Side-chain edits in an antibody Fv modelled against YdcI

The site on YdcI, a bacterial LysR family transcriptional regulator, poses a mixed chemical problem. Its helices present nonpolar side chains beside amides and acids, and its loops and strands add charged groups and backbone hydrogen-bonding partners. A binder must cover the greasy surface without leaving polar groups buried and unpaired.

Target: MEKNGLFSQRIRLRHLHTFVAVAQQGTLGRAAETLNLSQPALSKTLNELEQLTGTRLFERGRLGAQLTLVGEQFLTHAVKVLDALNSAARR

Starting Fv: VH: EVQLLESGGGLVQPGGSLRLSCAVSGIDFGISKMNWVRQAPGKGLEWIGIIYLFGEAYYATWAKGRFTISRDNSKNTVYLQMNSLRAEDTAVYYCARESGFTKGAKTLDLWGQGTLVTVSS VL: DIQMTQSPSSVSASVGDRVTITCQSSPSIDSGYLSWYQQKPGKAPKLLIYEGSSLQSGVPSRFSGSGSGTDFTLTISSLQPEDFATYYCGGKDSPNGPWTFGGGTKVEIK

Modelled complex:
Amino acid sequence: MEKNGLFSQRIRLRHLHTFVAVAQQGTLGRAAETLNLSQPALSKTLNELEQLTGTRLFERGRLGAQLTLVGEQFLTHAVKVLDALNSAARR
Amino acid sequence: EVQLLESGGGLVQPGGSLRLSCAVSGIDFGISKMNWVRQAPGKGLEWIGIIYLFGEAYYATWAKGRFTISRDNSKNTVYLQMNSLRAEDTAVYYCARESGFTKGAKTLDLWGQGTLVTVSS
Amino acid sequence: DIQMTQSPSSVSASVGDRVTITCQSSPSIDSGYLSWYQQKPGKAPKLLIYEGSSLQSGVPSRFSGSGSGTDFTLTISSLQPEDFATYYCGGKDSPNGPWTFGGGTKVEIK
Repeated sequence: MEKNGLFSQRIRLRHLHTFVAVAQQGTLGRAAETLNLSQPALSKTLNELEQLTGTRLFERGRLGAQLTLVGEQFLTHAVKVLDALNSAARR
Repeated sequence: EVQLLESGGGLVQPGGSLRLSCAVSGIDFGISKMNWVRQAPGKGLEWIGIIYLFGEAYYATWAKGRFTISRDNSKNTVYLQMNSLRAEDTAVYYCARESGFTKGAKTLDLWGQGTLVTVSS
Repeated sequence: DIQMTQSPSSVSASVGDRVTITCQSSPSIDSGYLSWYQQKPGKAPKLLIYEGSSLQSGVPSRFSGSGSGTDFTLTISSLQPEDFATYYCGGKDSPNGPWTFGGGTKVEIK
């Protein structure tokens, strides 16, 4: 998934960390716990990200938070960005 | 197309160590949660553990301390390091992908063919 | 951890028969984390049913799953020659919980 430059400039690492945490943990509560955040603060960050991308990345329901198809595409890019940062830190 | 291929099985003496590999192709490995499951001859399926996207792993209680799961996203490979092997560890070892990021099930929807580990004197 | 008790351990049946396999969890689990697998000798398990009742792509419609809470059922409405295999239920109590499998049900030709 590609973004225009202006839109991409407003997305911050905290948005990517929140997004990946929710995807991996499956619930906002567990994701908030792993990031040492309140669930309302985490939800606010996720809502900001969805506003910045202009689309829903998660559907919420009985089984927790699940990625939309667009959300899965975004996850691929988010993981690559975070992997690159982790690789740079390990040098 | 989609392939999960385990390797590294074989004969090993009690107390020995062995490292299994699972090479993954045809799916986006970087966003795949991977599991190891084993099956002793004539027995049922037994979950070993799971590894998440950045290498955090969780294990069945019986496997902690002896088994370690790791991954190398650059090689699309997940590993199972087994130490202090015992006769009861004799089994076919499977890797399996856990679905669950998109709509649909939290389930083991893709399985490799398995690799046999025999622990015998 | 949850426990999955599967019954019967084996069943002898003829082609065309209806076969029913049950799985009981302790404690109760959400059916969204309950799945059924088929395994033929020498082969890897294959997913049949996910989310308790949803049919995996490519699985014949003679397979169906039902149940909720503690009691789950796999039904083969008209047994075919290729259905002689061992069947397992598998489940978890949360999105990130460990997997637990039933002990298996071997469906054999009568």

All structures and binding effects here are computed, and confirming them would take experiments. Numbering is sequential along each chain; H: and L: mark the binder's heavy and light chains, and unprefixed residues belong to the target. Each mutant is built on and compared with the current lead, initially the starting Fv.

The first mutant combines H:G100F, H:F101K, L:Y33F and L:E51D. In CDR-H3, H:Gly100 has no stable contact, while H:Phe101 packs against Ala23, Leu67 and Leu75 and pairs with the Leu67 backbone. L:Tyr33 rests on Leu63, which L:Glu51 grazes. The set is predicted to be roughly binding-neutral and is not kept. H:Lys101 only brushes Glu72 and L:Asp51 loses contact, but H:Phe100 reaches Leu75 and L:Phe33 stays on Leu63. The ring at H:100 may partly replace its lost neighbour.

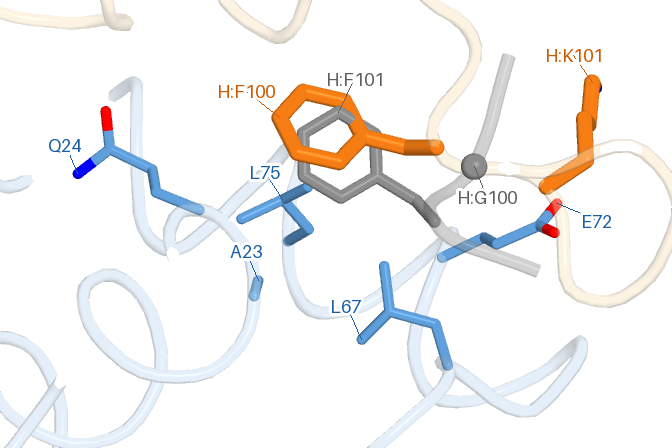
H:F101K and H:G100F near Ala23, Leu67, Glu72 and Leu75, with old side chains gray, new ones orange and target residues blue. In every panel, a dashed line is a polar contact in that particular model; some don't hold up in repeat predictions, and the text doesn't count them.

The next mutant carries H:F54K, H:G100Y, H:K103T and L:D30K. H:Phe54 of CDR-H2 lies against Val20, Val79, Leu82 and Asp83, and L:Asp30 of CDR-L1 forms a salt bridge with Arg62. H:Gly100 is free of contacts, and H:Lys103 skims Gln66. Together the edits likely disfavor complex formation strongly, and no reliable pose emerges. Lysine on a largely nonpolar patch and lysine facing arginine are both plausible causes.

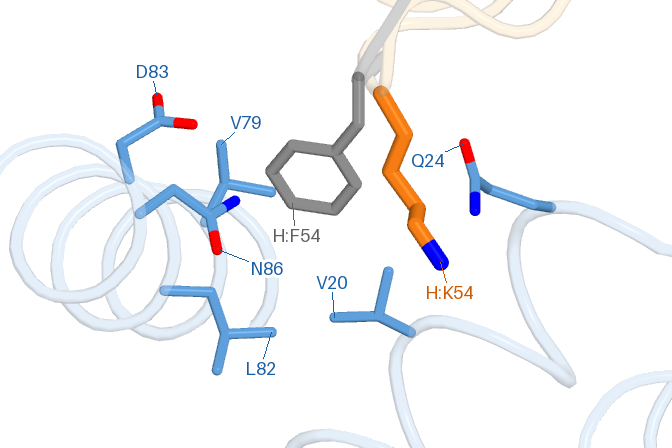
H:F54K laid onto the current lead's pose, with Val20, Val79, Leu82 and Asp83.

H:F101A and L:G32Y alter the ring on Ala23, Leu67 and Leu75 and a glycine at the edge of Arg62 and Leu63. Binding drops, per model, and the pose becomes uncertain. Alanine may leave a gap, or tyrosine may crowd the target loop.

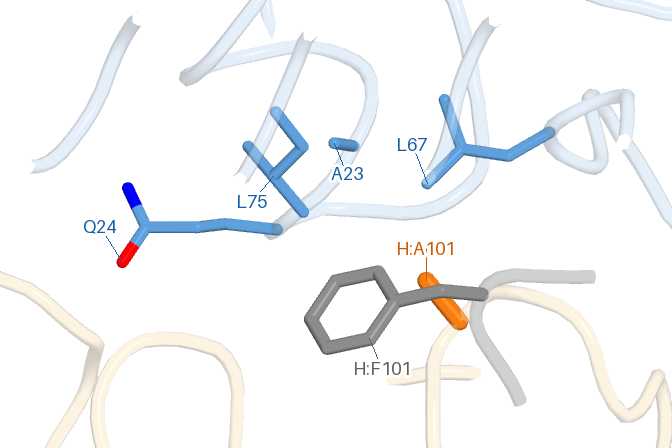
H:F101A near Ala23, Leu67 and Leu75.

H:Y52G and H:T102I replace residues that pack against Gln24 and Glu72, respectively. The variant's predicted grip loosens, with no dependable pose. Glycine removes the cover over Gln24 and isoleucine puts a nonpolar group beside an acid; either could be responsible.

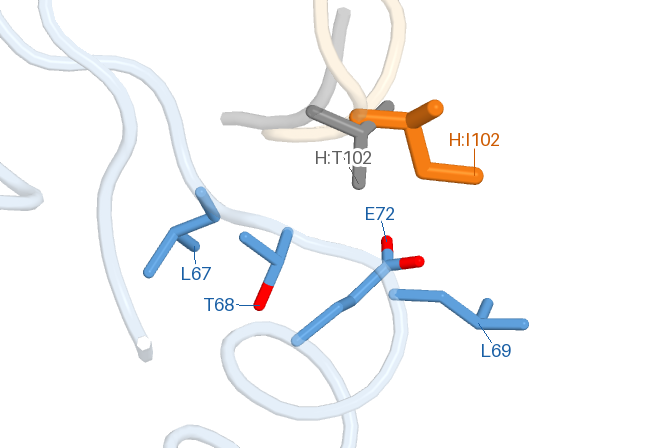
H:T102I near Leu67, Leu69 and Glu72.

H:G100R and L:P95S change the contact-free glycine and a CDR-L3 proline that lightly touches Gln25, Gly26, Thr27 and Leu63. The pair is a predicted gain for binding and becomes the current lead. H:Arg100 just reaches Glu72, and L:Ser95 hydrogen-bonds to the Gln25 backbone. H:Lys33 now bonds to the Gln24 backbone, and L:Ser94 and L:Asn96 to Arg30, while H:Asp28 loses its bond to Thr76. The wider polar network may explain the gain, though neither edit is isolated.

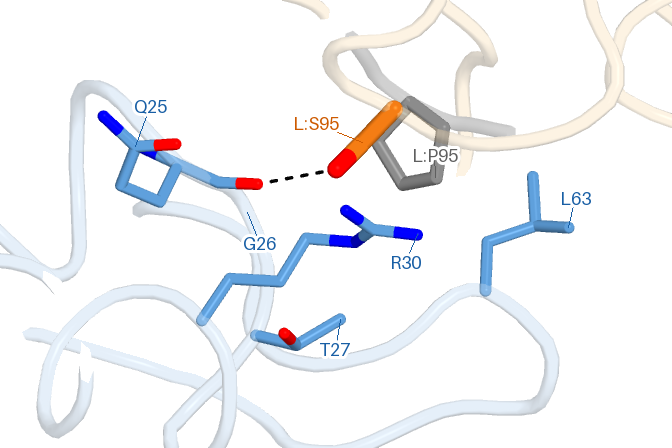
L:P95S near Gln25, Gly26, Thr27 and Arg30.

H:L53Q accompanies L:G32E. H:Leu53 packs against Gln24 and bonds to it through its own backbone, and L:Gly32 borders Arg62 and Leu63. The combination likely weighs heavily against complex formation, and the model settles on no clear pose. Glutamine may be too polar for its surroundings, or L:32 may lack room for a side chain.

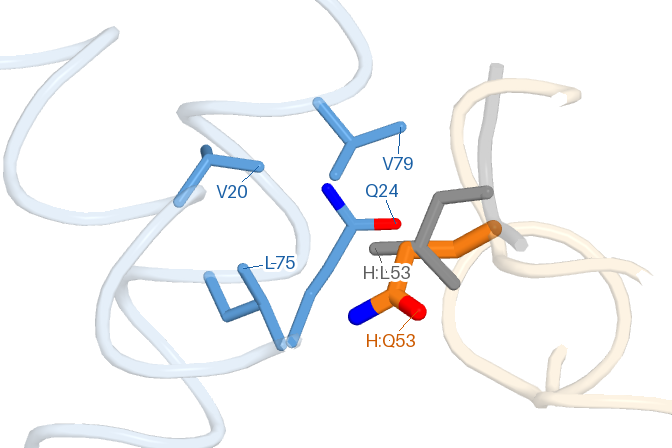
H:L53Q laid onto the current lead's pose, with Val20, Gln24, Leu75 and Val79.

H:G30S alters a CDR-H1 glycine in marginal contact with Val79. Modelled binding rises, and the edit is carried forward. Serine touches Val79 just as lightly, but the bond from H:Asp28 to Thr76 returns. Being less flexible than glycine, serine may steady the loop.

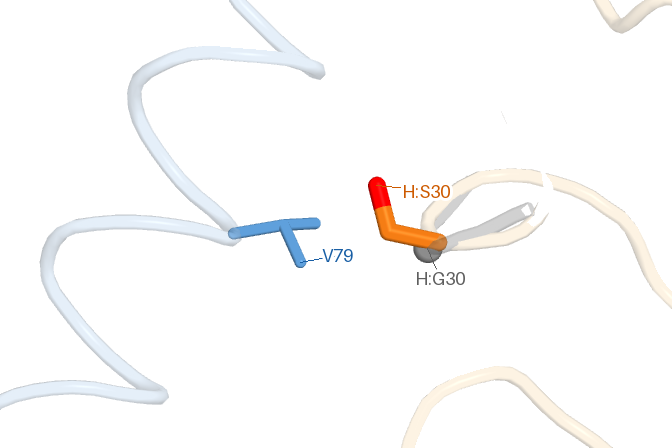
H:G30S beside Val79.

H:K106V replaces a CDR-H3 lysine that grazes Leu63 and Gln66. The computed grip on the target loosens. Valine makes no lasting contact, H:Phe101 loses Ala23 and its backbone bond with Leu67, and H:Ile31 leaves Glu72. A β-branched residue here may distort the loop.

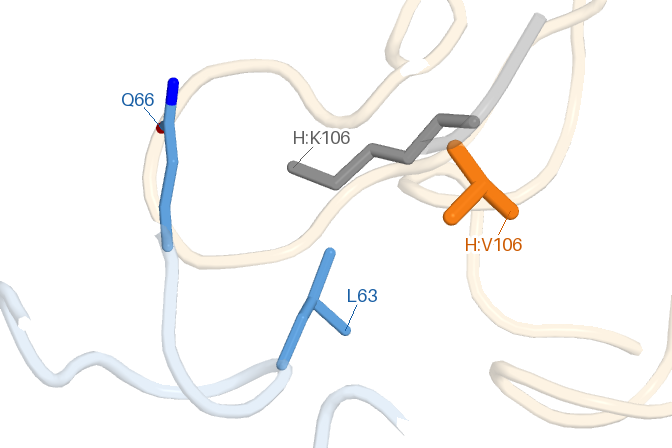
H:K106V near Leu63 and Gln66.

H:K33L and H:K106N exchange the lysine bonded to the Gln24 backbone and the lysine near Leu63 and Gln66. This mutant is a predicted gain for binding and takes over as the current lead. H:Leu33 packs against Gln24, and H:Asn106 brushes Gln66. H:Arg100 gives up a salt bridge it had formed with Glu72, bonds to the Gln24 backbone, and inherits the Ala23 packing and Leu67 backbone bond from H:Phe101. Removing H:Lys33 plausibly frees the Gln24 carbonyl for arginine, although the two edits cannot be separated.

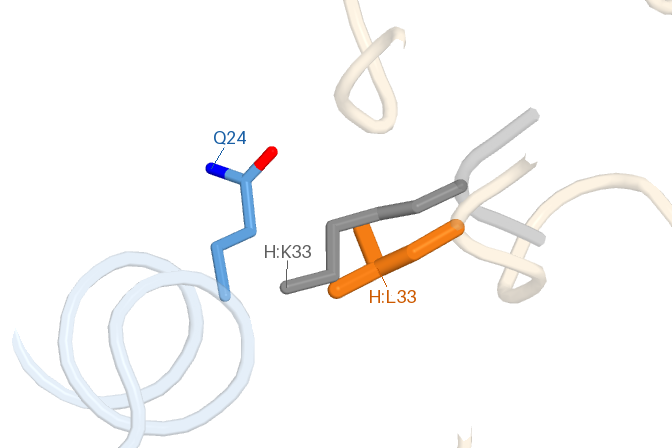
H:K33L beside Gln24.

L:Y33F and L:S95L change the tyrosine on Leu63 and the serine that bonds to the Gln25 backbone and touches Gly26. They likely disfavor complex formation by a wide margin. Both keep their packing partners, but the serine's hydrogen bond is gone, H:Leu33 leaves Gln24, and H:Phe101 replaces H:Arg100 on Ala23. Leucine's bulk may shift the interface, though the missing tyrosine hydroxyl could also contribute.

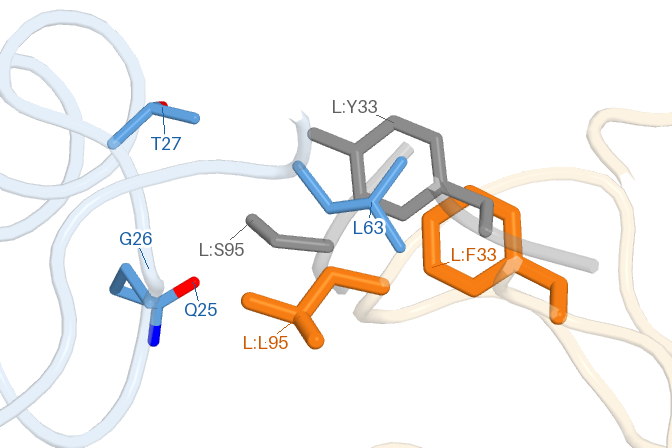
L:S95L and L:Y33F near Gln25, Gly26, Thr27 and Leu63.

Another mutant joins H:F101I, H:T102S, L:S54N and the reversion L:S95P. H:Phe101 now lies on Leu67 and Glu72, while H:Thr102 touches Glu59 and Gln66 and pairs with the Leu67 backbone. L:Ser54 has no stable contact, and L:Ser95 bonds to Gln25. Binding rises, per model, and all four edits are retained. H:Ile101 stays on Glu72, H:Ser102 keeps the backbone pairing and hydrogen-bonds to Glu59, and L:Pro95 covers Gly26 and Thr27. L:Asn54 remains off the target. The Glu59 bond and closer packing may account for the gain, and the L:Ser95 bond appears dispensable.

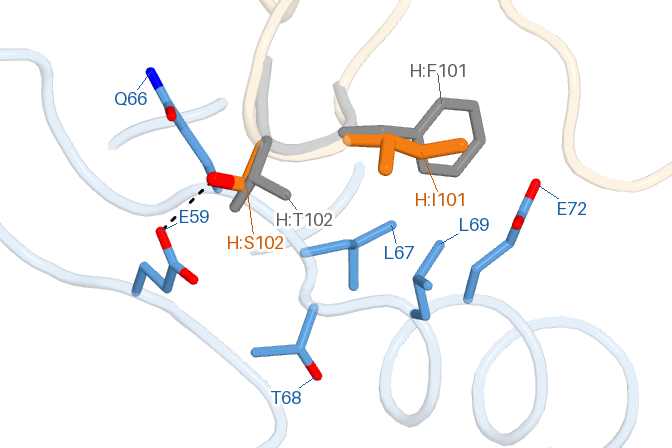
H:T102S and H:F101I near Glu59, Gln66, Leu67 and Glu72.

H:Y58S removes a CDR-H2 ring that only skims Arg30. The predicted grip neither tightens nor loosens appreciably, and the current lead stands. Serine makes no stable contact and small packing changes elsewhere go both ways, consistent with a peripheral position.

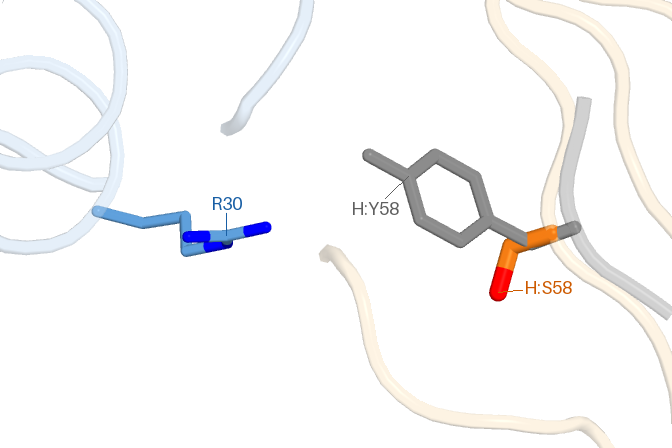
H:Y58S near Arg30.

L:Y33K replaces a tyrosine that by now both packs against Leu63 and hydrogen-bonds to its backbone. The edit is a predicted loss for binding. Lysine keeps neither contact, and L:Asp30 also leaves Leu63. A flexible cation is probably a poor substitute for a ring against leucine, especially near Arg62.

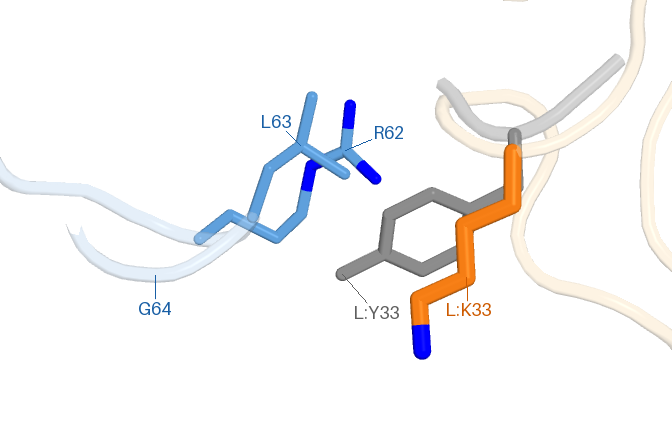
L:Y33K near Arg62, Leu63 and Gly64.

H:Y52K changes the ring spanning Gln24 and Gln25. It likely disfavors complex formation. Lysine bonds to the Gln24 backbone but gives up the packing on both glutamines, suggesting that broad cover is worth more here than one hydrogen bond.

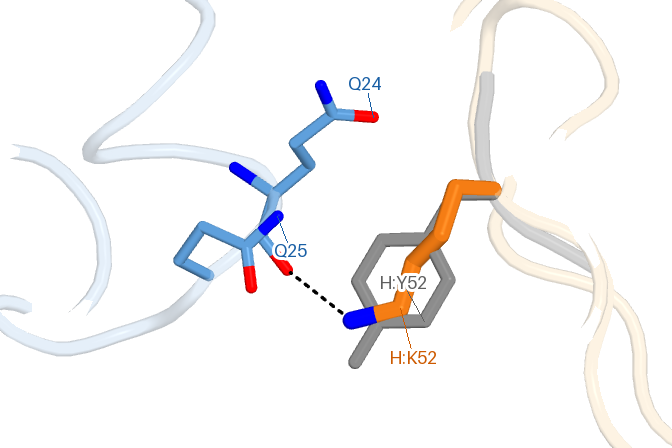
H:Y52K beside Gln24 and Gln25.

H:R100E and L:G32A alter the arginine that engages Ala23, Gln24 and Leu67 and the glycine bordering Arg62 and Leu63. Modelled binding drops sharply, leaving no trustworthy pose. Glutamate cannot donate a hydrogen bond to the Gln24 carbonyl and may be repelled by Glu72. However, every mutant with a side chain at L:32 scores below its parent, so alanine may share the blame.

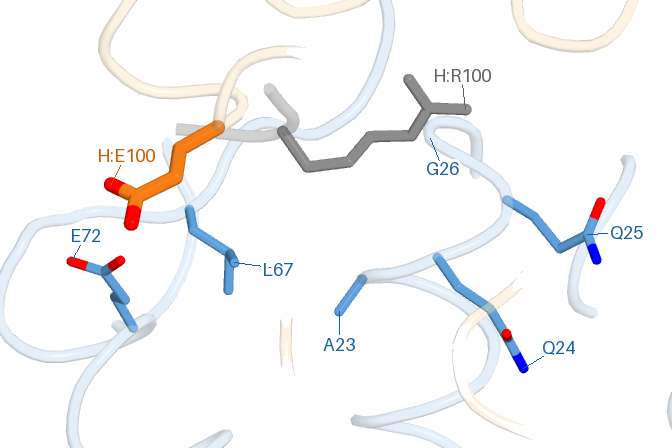
H:R100E laid onto the current lead's pose, with Ala23, Gln24, Leu67 and Glu72.

The best design overall carries H:G30S, H:K33L, H:G100R, H:F101I, H:T102S, H:K106N and L:S54N. It is predicted to bind far better than the starting Fv, and its interface is modelled with confidence.

Final Fv: VH: EVQLLESGGGLVQPGGSLRLSCAVSGIDFSISLMNWVRQAPGKGLEWIGIIYLFGEAYYATWAKGRFTISRDNSKNTVYLQMNSLRAEDTAVYYCARESRISKGANTLDLWGQGTLVTVSS VL: DIQMTQSPSSVSASVGDRVTITCQSSPSIDSGYLSWYQQKPGKAPKLLIYEGSNLQSGVPSRFSGSGSGTDFTLTISSLQPEDFATYYCGGKDSPNGPWTFGGGTKVEIK

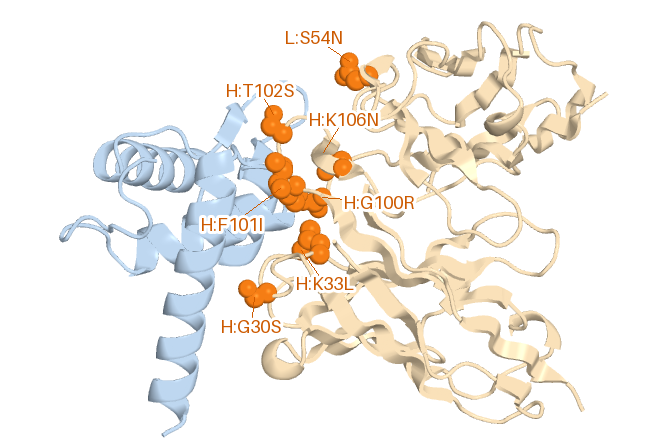
The final complex, with the target pale blue, the binder pale orange and side chains that differ from the start as orange spheres.

The predictions favor nonpolar cover on the target's helices: H:Phe54 on Val20, Val79 and Leu82, H:Ile31 on Leu75 and Val79, and H:Leu33, H:Tyr52 and H:Leu53 around Gln24. They also favor hydrogen bonds to the target backbone, with arginine at H:100 reaching Gln24 and the main chains of H:100 and H:102 pairing with Leu67. A small hydroxyl at H:102 suits Glu59, and serine at H:30 appears to help H:Asp28 meet Thr76. In the light chain, they favor an aromatic L:33 on Leu63, an acid at L:30 facing Arg62, and a compact residue at L:95.

The predictions argue against lysine at H:52 or L:33 and valine at H:106, each tested alone. Less certainly, because these edits come in combinations, they discourage polar residues at H:53 or H:54, charge reversal at H:100 or L:30, leucine at L:95, and any side chain at L:32.